The target is a putative transcriptional regulator from *Desulfomonile tiedjei*, and the binder is a 72-residue minibinder.

Target sequence: MNEPTRTQYETGEETEDLTELFNEIKKLEFSREAEIFKALGHPVRLKIVYGLLKVGGCNVKNMQECLGLHQATVSQHLIHLKSRGIITSTRQGLEMIYSVTDVWAKCIVDNIEKKLKESQS

Starting binder: SLSEEDDRALEAALNSGDENGAFEILSEEIDDPELKEKLEEFLDAFDAGDEKGAKAARSSVIKLALERRRNQ

The predicted pose of the binder on its target:
Amino acid sequence: MNEPTRTQYETGEETEDLTELFNEIKKLEFSREAEIFKALGHPVRLKIVYGLLKVGGCNVKNMQECLGLHQATVSQHLIHLKSRGIITSTRQGLEMIYSVTDVWAKCIVDNIEKKLKESQS
Amino acid sequence: SLSEEDDRALEAALNSGDENGAFEILSEEIDDPELKEKLEEFLDAFDAGDEKGAKAARSSVIKLALERRRNQ
């Protein structure tokens, strides 16, 4: 059996009835996903998350040196990521170590990396 | 609440006029809805490149957080 469009099975209104689709869309909750995209929607924050995923965790000074940014700028981006649950911090000795904790953010950044590598080849 | 190390670092930042340092420390303990809303204002201004708005929002977060700590 082929997979026809849903309108092929609904006589009388099949070509114009968007009501079923709109009802399905209304039930979707995207609040968390939108927060993730808002947090990742900045080049510096994408670089931070990408770097943290590669090294497994990092302090602010290492991020500052890698990115060539002032400490305050890096710290404010980290506050953004942490406030949206993308990263977490743990004390390790005298330093605060930041690491990625959100599985969906990891997924997004991994797929961005995959696409970028394909474009460069 | 802040750890003892964070309390000491906060006092050092306030005494030296390090507003960014104080903001970093105080932002770690935001679970107050009013503070969270003010932090959101900072984040939006920061992303928009609105330096005046970001500075105003950061100062508001610091002042409100310190007022809350003093009243506890």
């Amino acid at each position: 059996m082929n997979e026809p469009t849903r309108t092929q099975y609904e006589t009388g209104e099949e070509t114009e009835d968007l009501t079923e689709l709109f009802n399905e869309i209304k039930k979707l909750e995207f609040s968390r996903e939108a927060e993730i995209f808002k947090a990742l929607g900045h080049p510096v924050r994408l670089k931070i998350v990408y770097g943290l995923l590669k090294v497994g965790g990092c302090n602010v000074k290492n991020m500052q040196e890698c990115l060539g940014l002032h400490q305050a700028t890096v710290s404010q981006h980290l506050i953004h990521l942490k406030s949206r649950g993308i990263i977490t911090s743990t004390r390790q000795g005298l330093e605060m170590i930041y690491s990625v904790t959100d599985v969906w953010a990891k997924c997004i950044v991994d797929n961005i990396e995959k696409k970028l590598k394909e474009s460069q080849s | 609440s802040l750890s003892e190390e964070d309390d000491r670092a906060l006092e050092a930042a306030l005494n030296s006029g390090d507003e960014n340092g104080a903001f970093e420390i105080l932002s770690e303990e935001i679970d107050d809805p009013e503070l969270k809303e003010k932090l959101e204002e900072f984040l939006d201004a920061f992303d928009a490149g609105d330096e005046k708005g970001a500075k105003a929002a950061r100062s508001s977060v610091i002042k409100l957080a310190l007022e809350r700590r003093r009243n506890q």

Both the structures and the binding outcomes below are predictions computed from modelled complexes of target and binder, not measurements.

### Variant 1: D6→E, E28→T, D47→K

Three acidic binder residues changed at once, with the starting design as the incumbent. D6, in helix 1, formed a salt bridge with target R91. E28, in helix 2, lay against target K82 and paired with its charge. D47, in helix 3, formed a salt bridge with target R45.

The triple variant was less likely to bind, by the model, and the starting design remained the incumbent. No reliable placement emerged for the new side chains, so their contacts can't be read. Charge offers a plausible reason: D6→E kept its negative charge, but E28→T gave one up opposite a lysine and D47→K put a positive charge near an arginine. The three effects can't be separated.

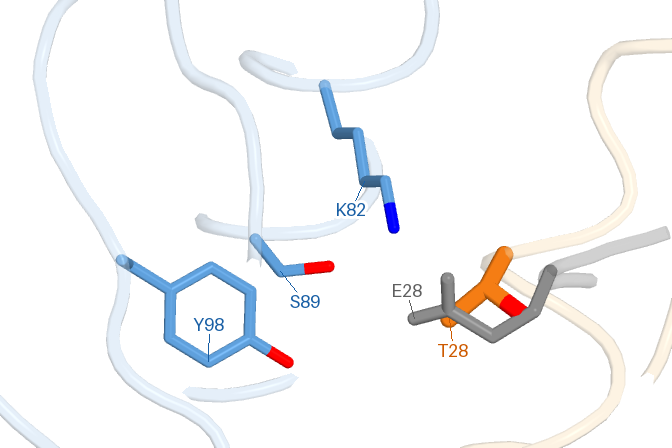
E28→T near target residues K82, S89 and Y98, with the variant laid onto the earlier design's pose; the old side chain is gray, the new one orange and the target blue. Each close-up shows one of several predicted models, with close polar atoms joined by dashes; only those that persist from model to model count as bonds in the text.

### Variant 2: E24→L

E24 sits in helix 2 of the binder, where it hydrogen-bonded to target S75. The substitution replaced a charged side chain with a greasy one of similar length.

In silico, this variant and the incumbent were about level, so the starting design was kept. L24 now rested against target I79, and binder R58, in helix 4, picked up a hydrogen bond to target Q76. A polar contact had probably been exchanged for an apolar one of similar worth.

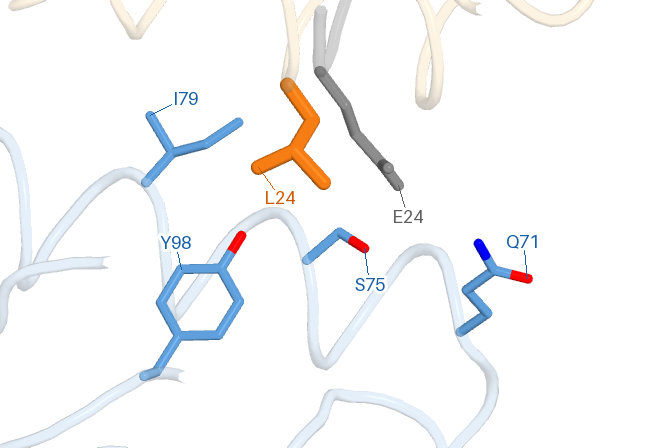
E24→L with target residues Q71, S75, I79 and Y98.

### Variant 3: F23→Y, E24→R, E28→R

All three positions lie in helix 2. In the incumbent, F23 sat against target I79, E24 hydrogen-bonded to S75, and E28 made both close contact and a salt bridge with K82. The variant added a hydroxyl to the ring at 23 and reversed the charge at 24 and 28.

It underperformed the incumbent in silico and was not carried forward. The model gave no trustworthy position for any of the three new residues. An arginine at 28 in place of the glutamate that paired with K82 would be expected to repel that lysine, though the shares of the other two substitutions remain unknown.

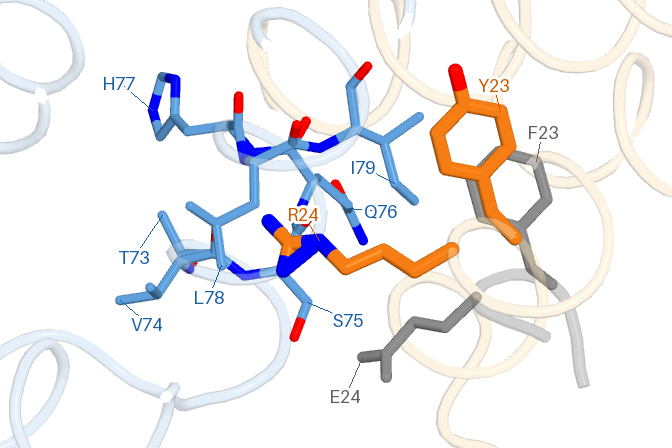
F23→Y and E24→R near target residues T73 to I79, with the variant laid onto the earlier design's pose.

### Variant 4: S60→E

S60 is in helix 4 of the binder and had no lasting contact with the target. Glutamate there is larger and negatively charged.

The model predicted essentially no change, and the starting design stayed the incumbent. E60 found no lasting partner on the target either, which probably explains why the added charge counted for so little.

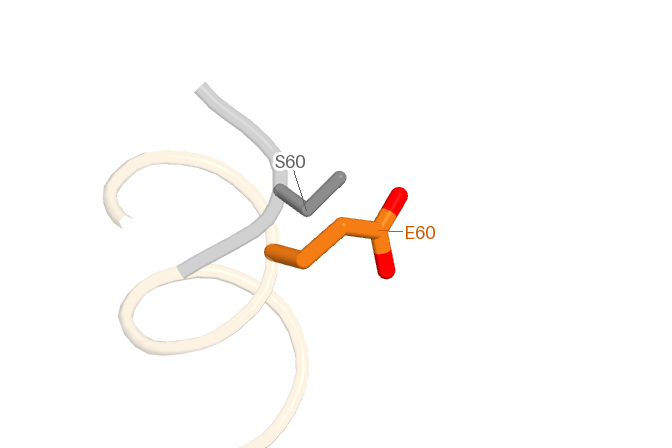
S60→E, with no target residue close enough to be drawn.

### Variant 5: F23→L

Here F23, the helix 2 residue lying against target I79, changed on its own. Leucine keeps the apolar character but replaces a flat ring with a smaller, branched side chain.

The result was a large predicted gain, and F23→L was carried forward in the new incumbent. L23 still touched I79. Nearby, binder N20, which had rested on target A72, now also met S75, Q76 and I79. The smaller side chain may have let helix 2 sit better against the target while keeping its greasy contact.

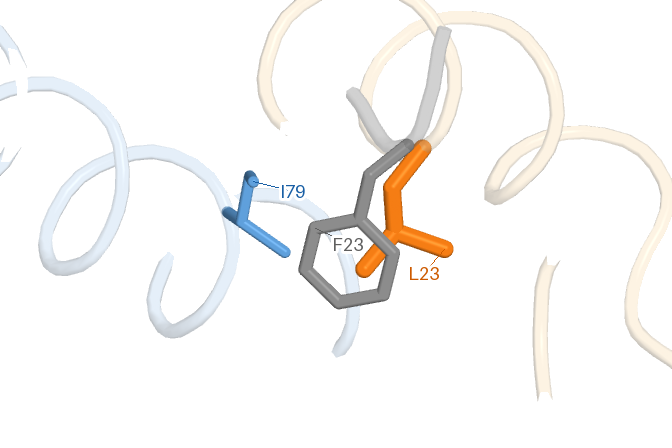
F23→L beside target residue I79, with the old binder laid onto the new pose.

### Variant 6: L39→Y

L39, in helix 3, made only slight contact with target S83. Tyrosine brought a larger, aromatic side chain with a polar hydroxyl at its tip.

This variant was much less likely to bind, by the model, and the incumbent carrying L23 was retained. Y39 had no dependable modelled placement. Its added bulk or its hydroxyl might have been the problem, and this substitution alone can't tell them apart.

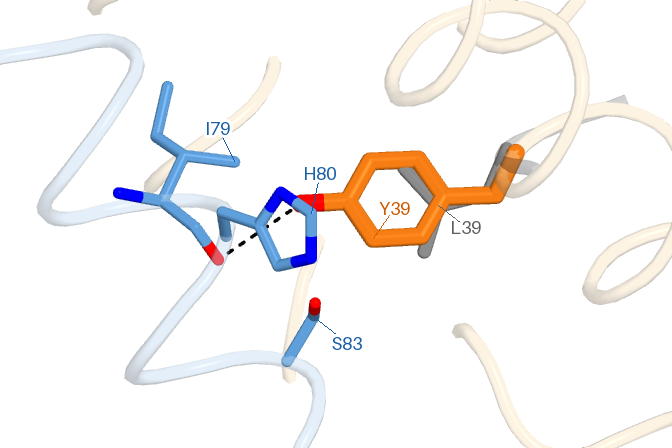
L39→Y near target residues I79, H80 and S83.

### Variant 7: F46→Q

F46, also in helix 3, laid its ring against target Q76 and H77. Glutamine replaced that ring with a flexible, polar amide.

A large predicted loss followed, and F46 was kept. The new side chain could not be placed with confidence. The likeliest reason is the loss of an apolar, aromatic surface where the binder met the target.

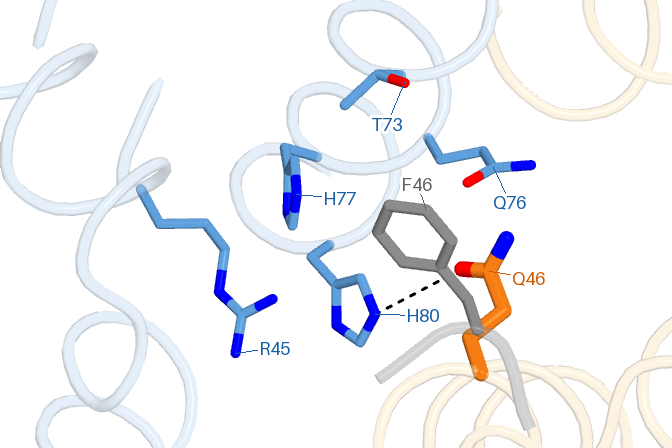
F46→Q near target residues R45, T73, Q76, H77 and H80.

### Variant 8: F46→Y

The same residue, F46, was exchanged for tyrosine, which preserves the aromatic ring and adds only a hydroxyl. In the incumbent, the phenylalanine still contacted target Q76 and H77.

The variant fell far behind the incumbent in silico, so F46 stayed once more. Again the model offered no reliable pose for the new residue. Since the ring was retained, the added polar group is the probable culprit, which suggests a position that favors a purely apolar side chain.

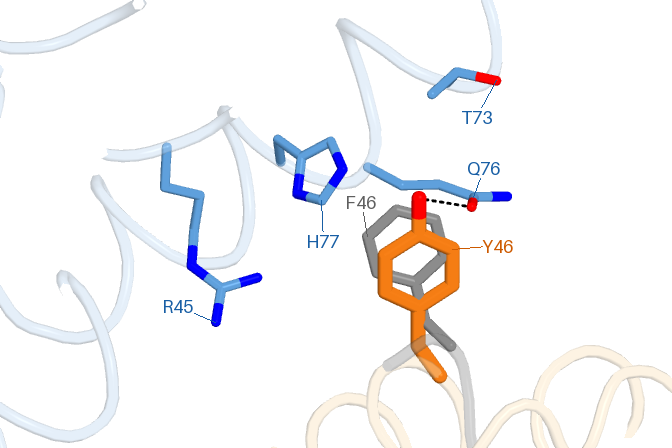
F46→Y near target residues R45, T73, Q76 and H77.

### Variant 9: S27→V

S27 is in helix 2 and only grazed target K82. Valine swapped its small polar hydroxyl for a branched, apolar side chain.

By the model, this variant was far more likely to bind. S27→V joined F23→L in the new incumbent. V27 lay firmly against K82, probably using the greasy part of the lysine's side chain. Binder E24 also gained a hydrogen bond from its backbone to K82 and another contact of that kind with target S89.

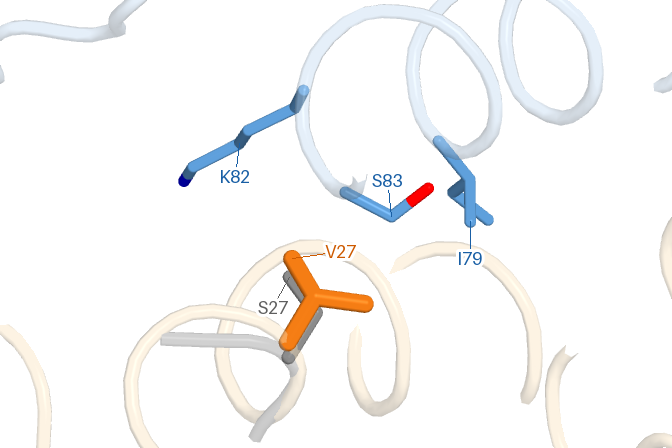
S27→V with target residues I79, K82 and S83.

### Variant 10: R58→T

R58, in helix 4, hydrogen-bonded to target Q76 in the incumbent. Threonine is much shorter and carries no charge.

The substitution brought a large predicted loss, and R58 was retained. T58 had no lasting contact with the target, although binder F42 gained one with I79. Threonine was probably too short to replace arginine's reach to Q76, and the new contact at F42 did not make up for it.

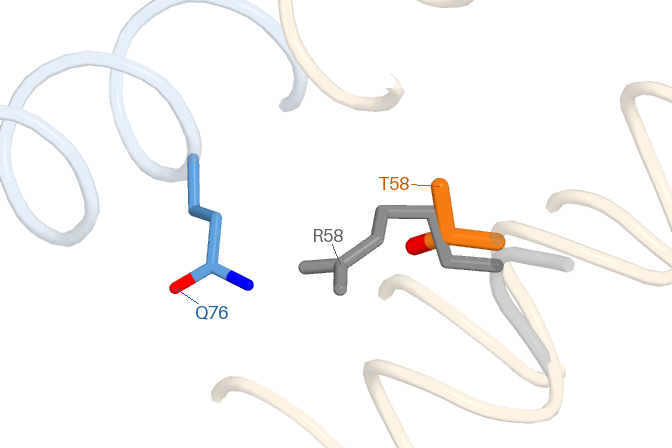
R58→T near target residue Q76.

### Variant 11: E28→D

E28, in helix 2, both lay along target K82 and formed a salt bridge with it. Aspartate has the same charge on a shorter side chain.

The model scarcely distinguished the variant from the incumbent, which kept its glutamate. D28 held the salt bridge but lost the broader contact with K82. Retaining the negative charge is the likely reason that so little changed.

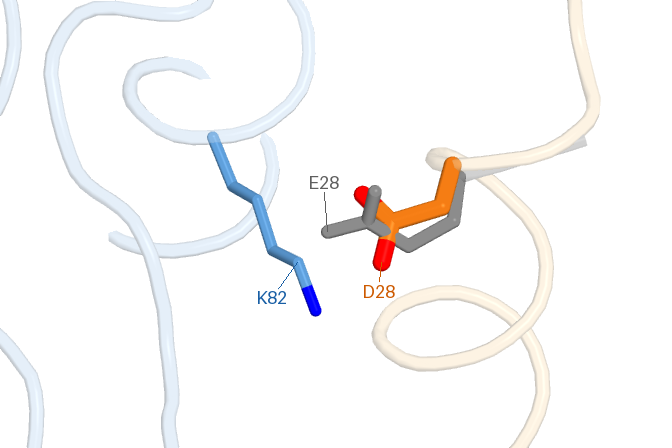
E28→D facing target residue K82.

### Variant 12: E5→Q, A9→K, N20→D

E5 and A9, in helix 1, made only light contact with target R91. N20, in helix 2, rested against target S75, Q76 and I79. The variant removed a negative charge at 5, added a positive one at 9 and added a negative one at 20.

Together, these substitutions made binding much less likely, by the model, and none was carried forward. Q5 and K9 both lay against R91, but K9 brought like charge close to it. D20 gained a hydrogen bond to Q76 while losing contact with S75, and R58 lost its hydrogen bond to Q76. Repulsion between K9 and R91 is a reasonable suspect, but the three changes were never separated.

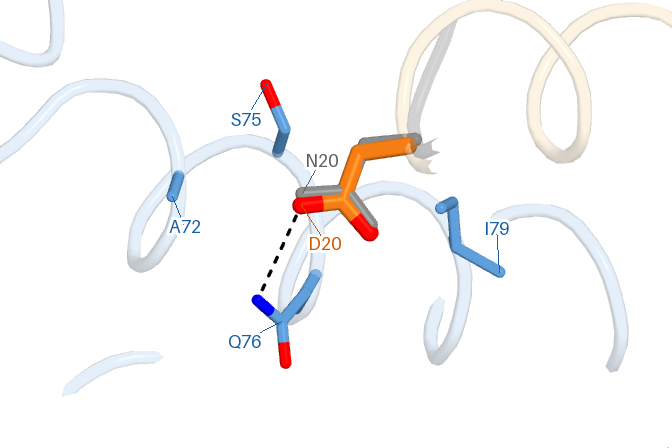
N20→D with target residues A72, S75, Q76 and I79.

### Variant 13: F42→Y

F42, in helix 3, placed its ring against target Q76. Tyrosine kept the ring and added a hydroxyl.

Predicted binding was about the same, and the incumbent kept F42. Y42 formed a hydrogen bond to Q76 in place of the earlier apolar contact. This position probably has room for a polar group on an aromatic side chain.

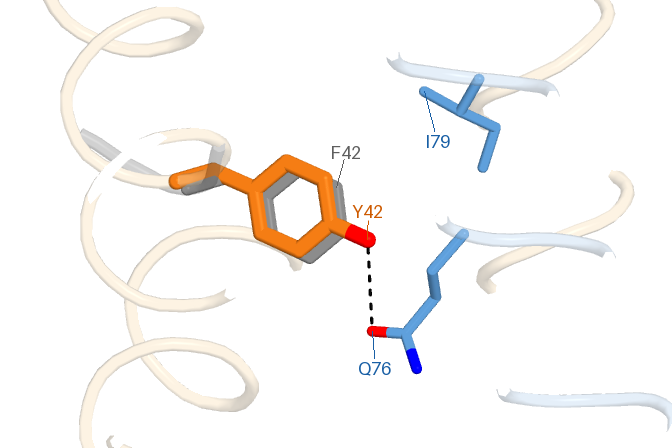
F42→Y with target residues Q76 and I79.

### Variant 14: L39→F

L39, still only lightly touching target S83, was replaced by phenylalanine, a larger but wholly apolar residue.

The variant performed on par with the incumbent in silico, and L39 was kept. F39 contacted both I79 and S83. Phenylalanine differs from the poorly predicted tyrosine at this position only by lacking the hydroxyl, so polarity, more than the ring itself, was probably the trouble there.

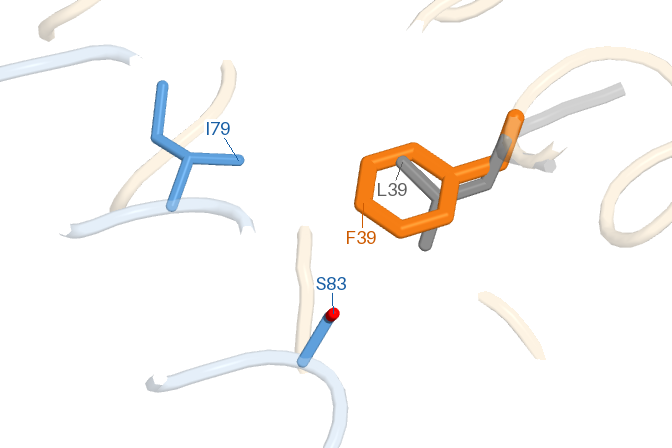
L39→F with target residues I79 and S83.

### Variant 15: E24→R, E28→R, F42→H

In the incumbent, E24 was well engaged: it touched target I79, K82 and Y98, formed a salt bridge with K82, and hydrogen-bonded to S89 and Y98, with a further hydrogen bond from its backbone to K82. E28 also paired with K82, and F42 lay against Q76. The variant reversed both charges and replaced the phenylalanine with histidine.

It was far less likely to bind, by the model, and the incumbent was unchanged. None of the new side chains had a dependable placement. Two arginines replacing glutamates that had both paired with K82 would be expected to repel it, although the part played by histidine is unresolved.

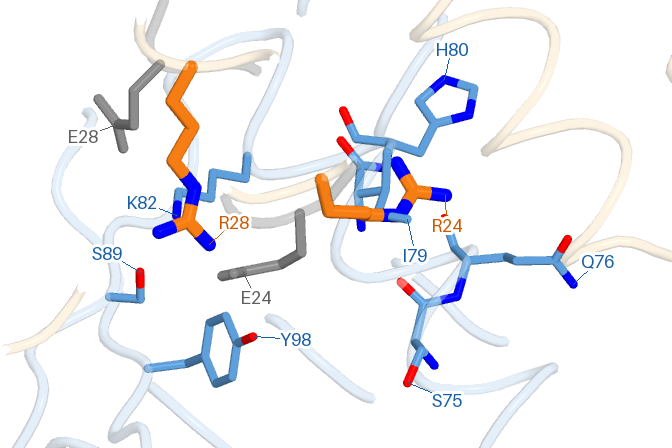
E24→R and E28→R near target residues S75, Q76, I79, H80, K82, S89 and Y98, with the variant laid onto the earlier design's pose.

### Variant 16: E24→L, E28→D, F42→Y

The same three positions changed again, starting from the contacts just described: E24 and E28 engaged K82, and F42 sat against Q76. This time position 24 became apolar, 28 kept its negative charge, and 42 kept its ring.

The combination outperformed the incumbent in silico by a plain margin, and all three substitutions were carried forward. L24 met S75, L78, I79 and Y98 and kept the backbone hydrogen bond to K82. D28 retained its salt bridge with K82, Y42 moved its contact to I79, and N20 lost touch with Q76. An apolar residue at 24 suits its greasy neighbors, while D28 still answers the lysine's charge. Yet E28→D and F42→Y had each been neutral alone, and E24→L had been neutral in the starting design, so the gain can't be assigned to any one of them.

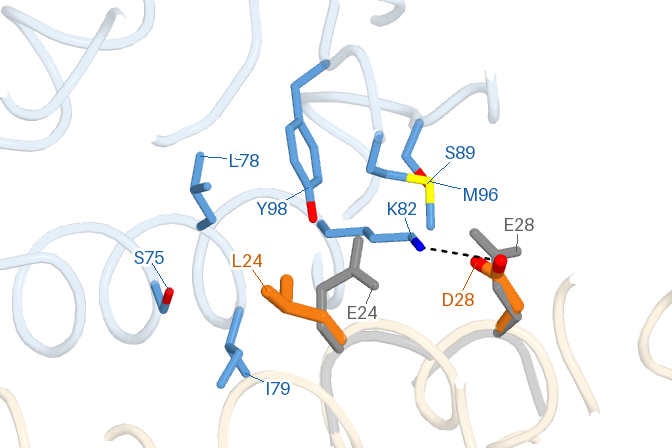
E24→L and E28→D with target residues S75, L78, I79, K82, S89, M96 and Y98.

### The final design

The last variant was the best overall, with a large predicted gain over the starting design. It carries F23→L, E24→L, S27→V, E28→D and F42→Y.

Final binder: SLSEEDDRALEAALNSGDENGALLILVDEIDDPELKEKLEEYLDAFDAGDEKGAKAARSSVIKLALERRRNQ

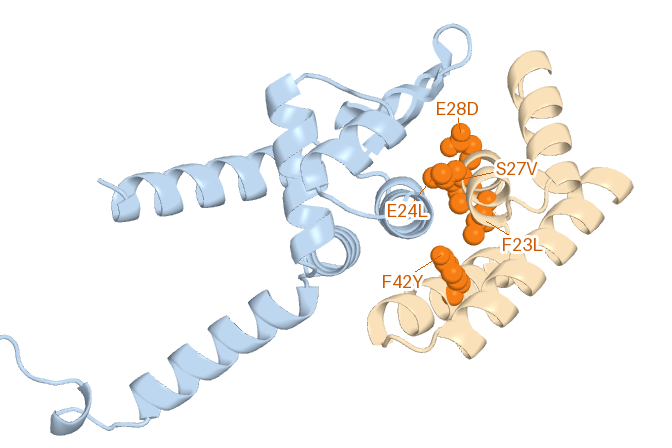
The whole final complex, with the target pale blue, the binder pale orange and the side chains that differ from the start shown as orange spheres.

### What this target wants from a binder

The predictions favor a greasy helix 2 set against the target's I79 and K82. Leucine at 23 and valine at 27 have the clearest support, since each brought a large predicted gain alone. Leucine at 24 is promising but was helpful only in combination. Position 28 should stay negative to pair with K82: aspartate and glutamate were about equal, while the variants with threonine or arginine there did worse, always alongside other changes.

In helix 3, position 46 calls for phenylalanine, as both glutamine and tyrosine were predicted to be much worse. Position 39 accepts leucine or phenylalanine but not tyrosine. Position 42 tolerates phenylalanine or tyrosine, while histidine was tried only within a failing combination. In helix 4, R58 is worth keeping over threonine.

The target's face is rich in positive charge, and the final model answers it with D6 to R91, E40 to K38 and R84, D44 to K38, and D47 to R45. E40 and D44 were never varied, and D6 and D47 changed only in company, so their individual worth is untested. The safer course is to keep these acids and avoid adding positive charge near R91, K82 or R45.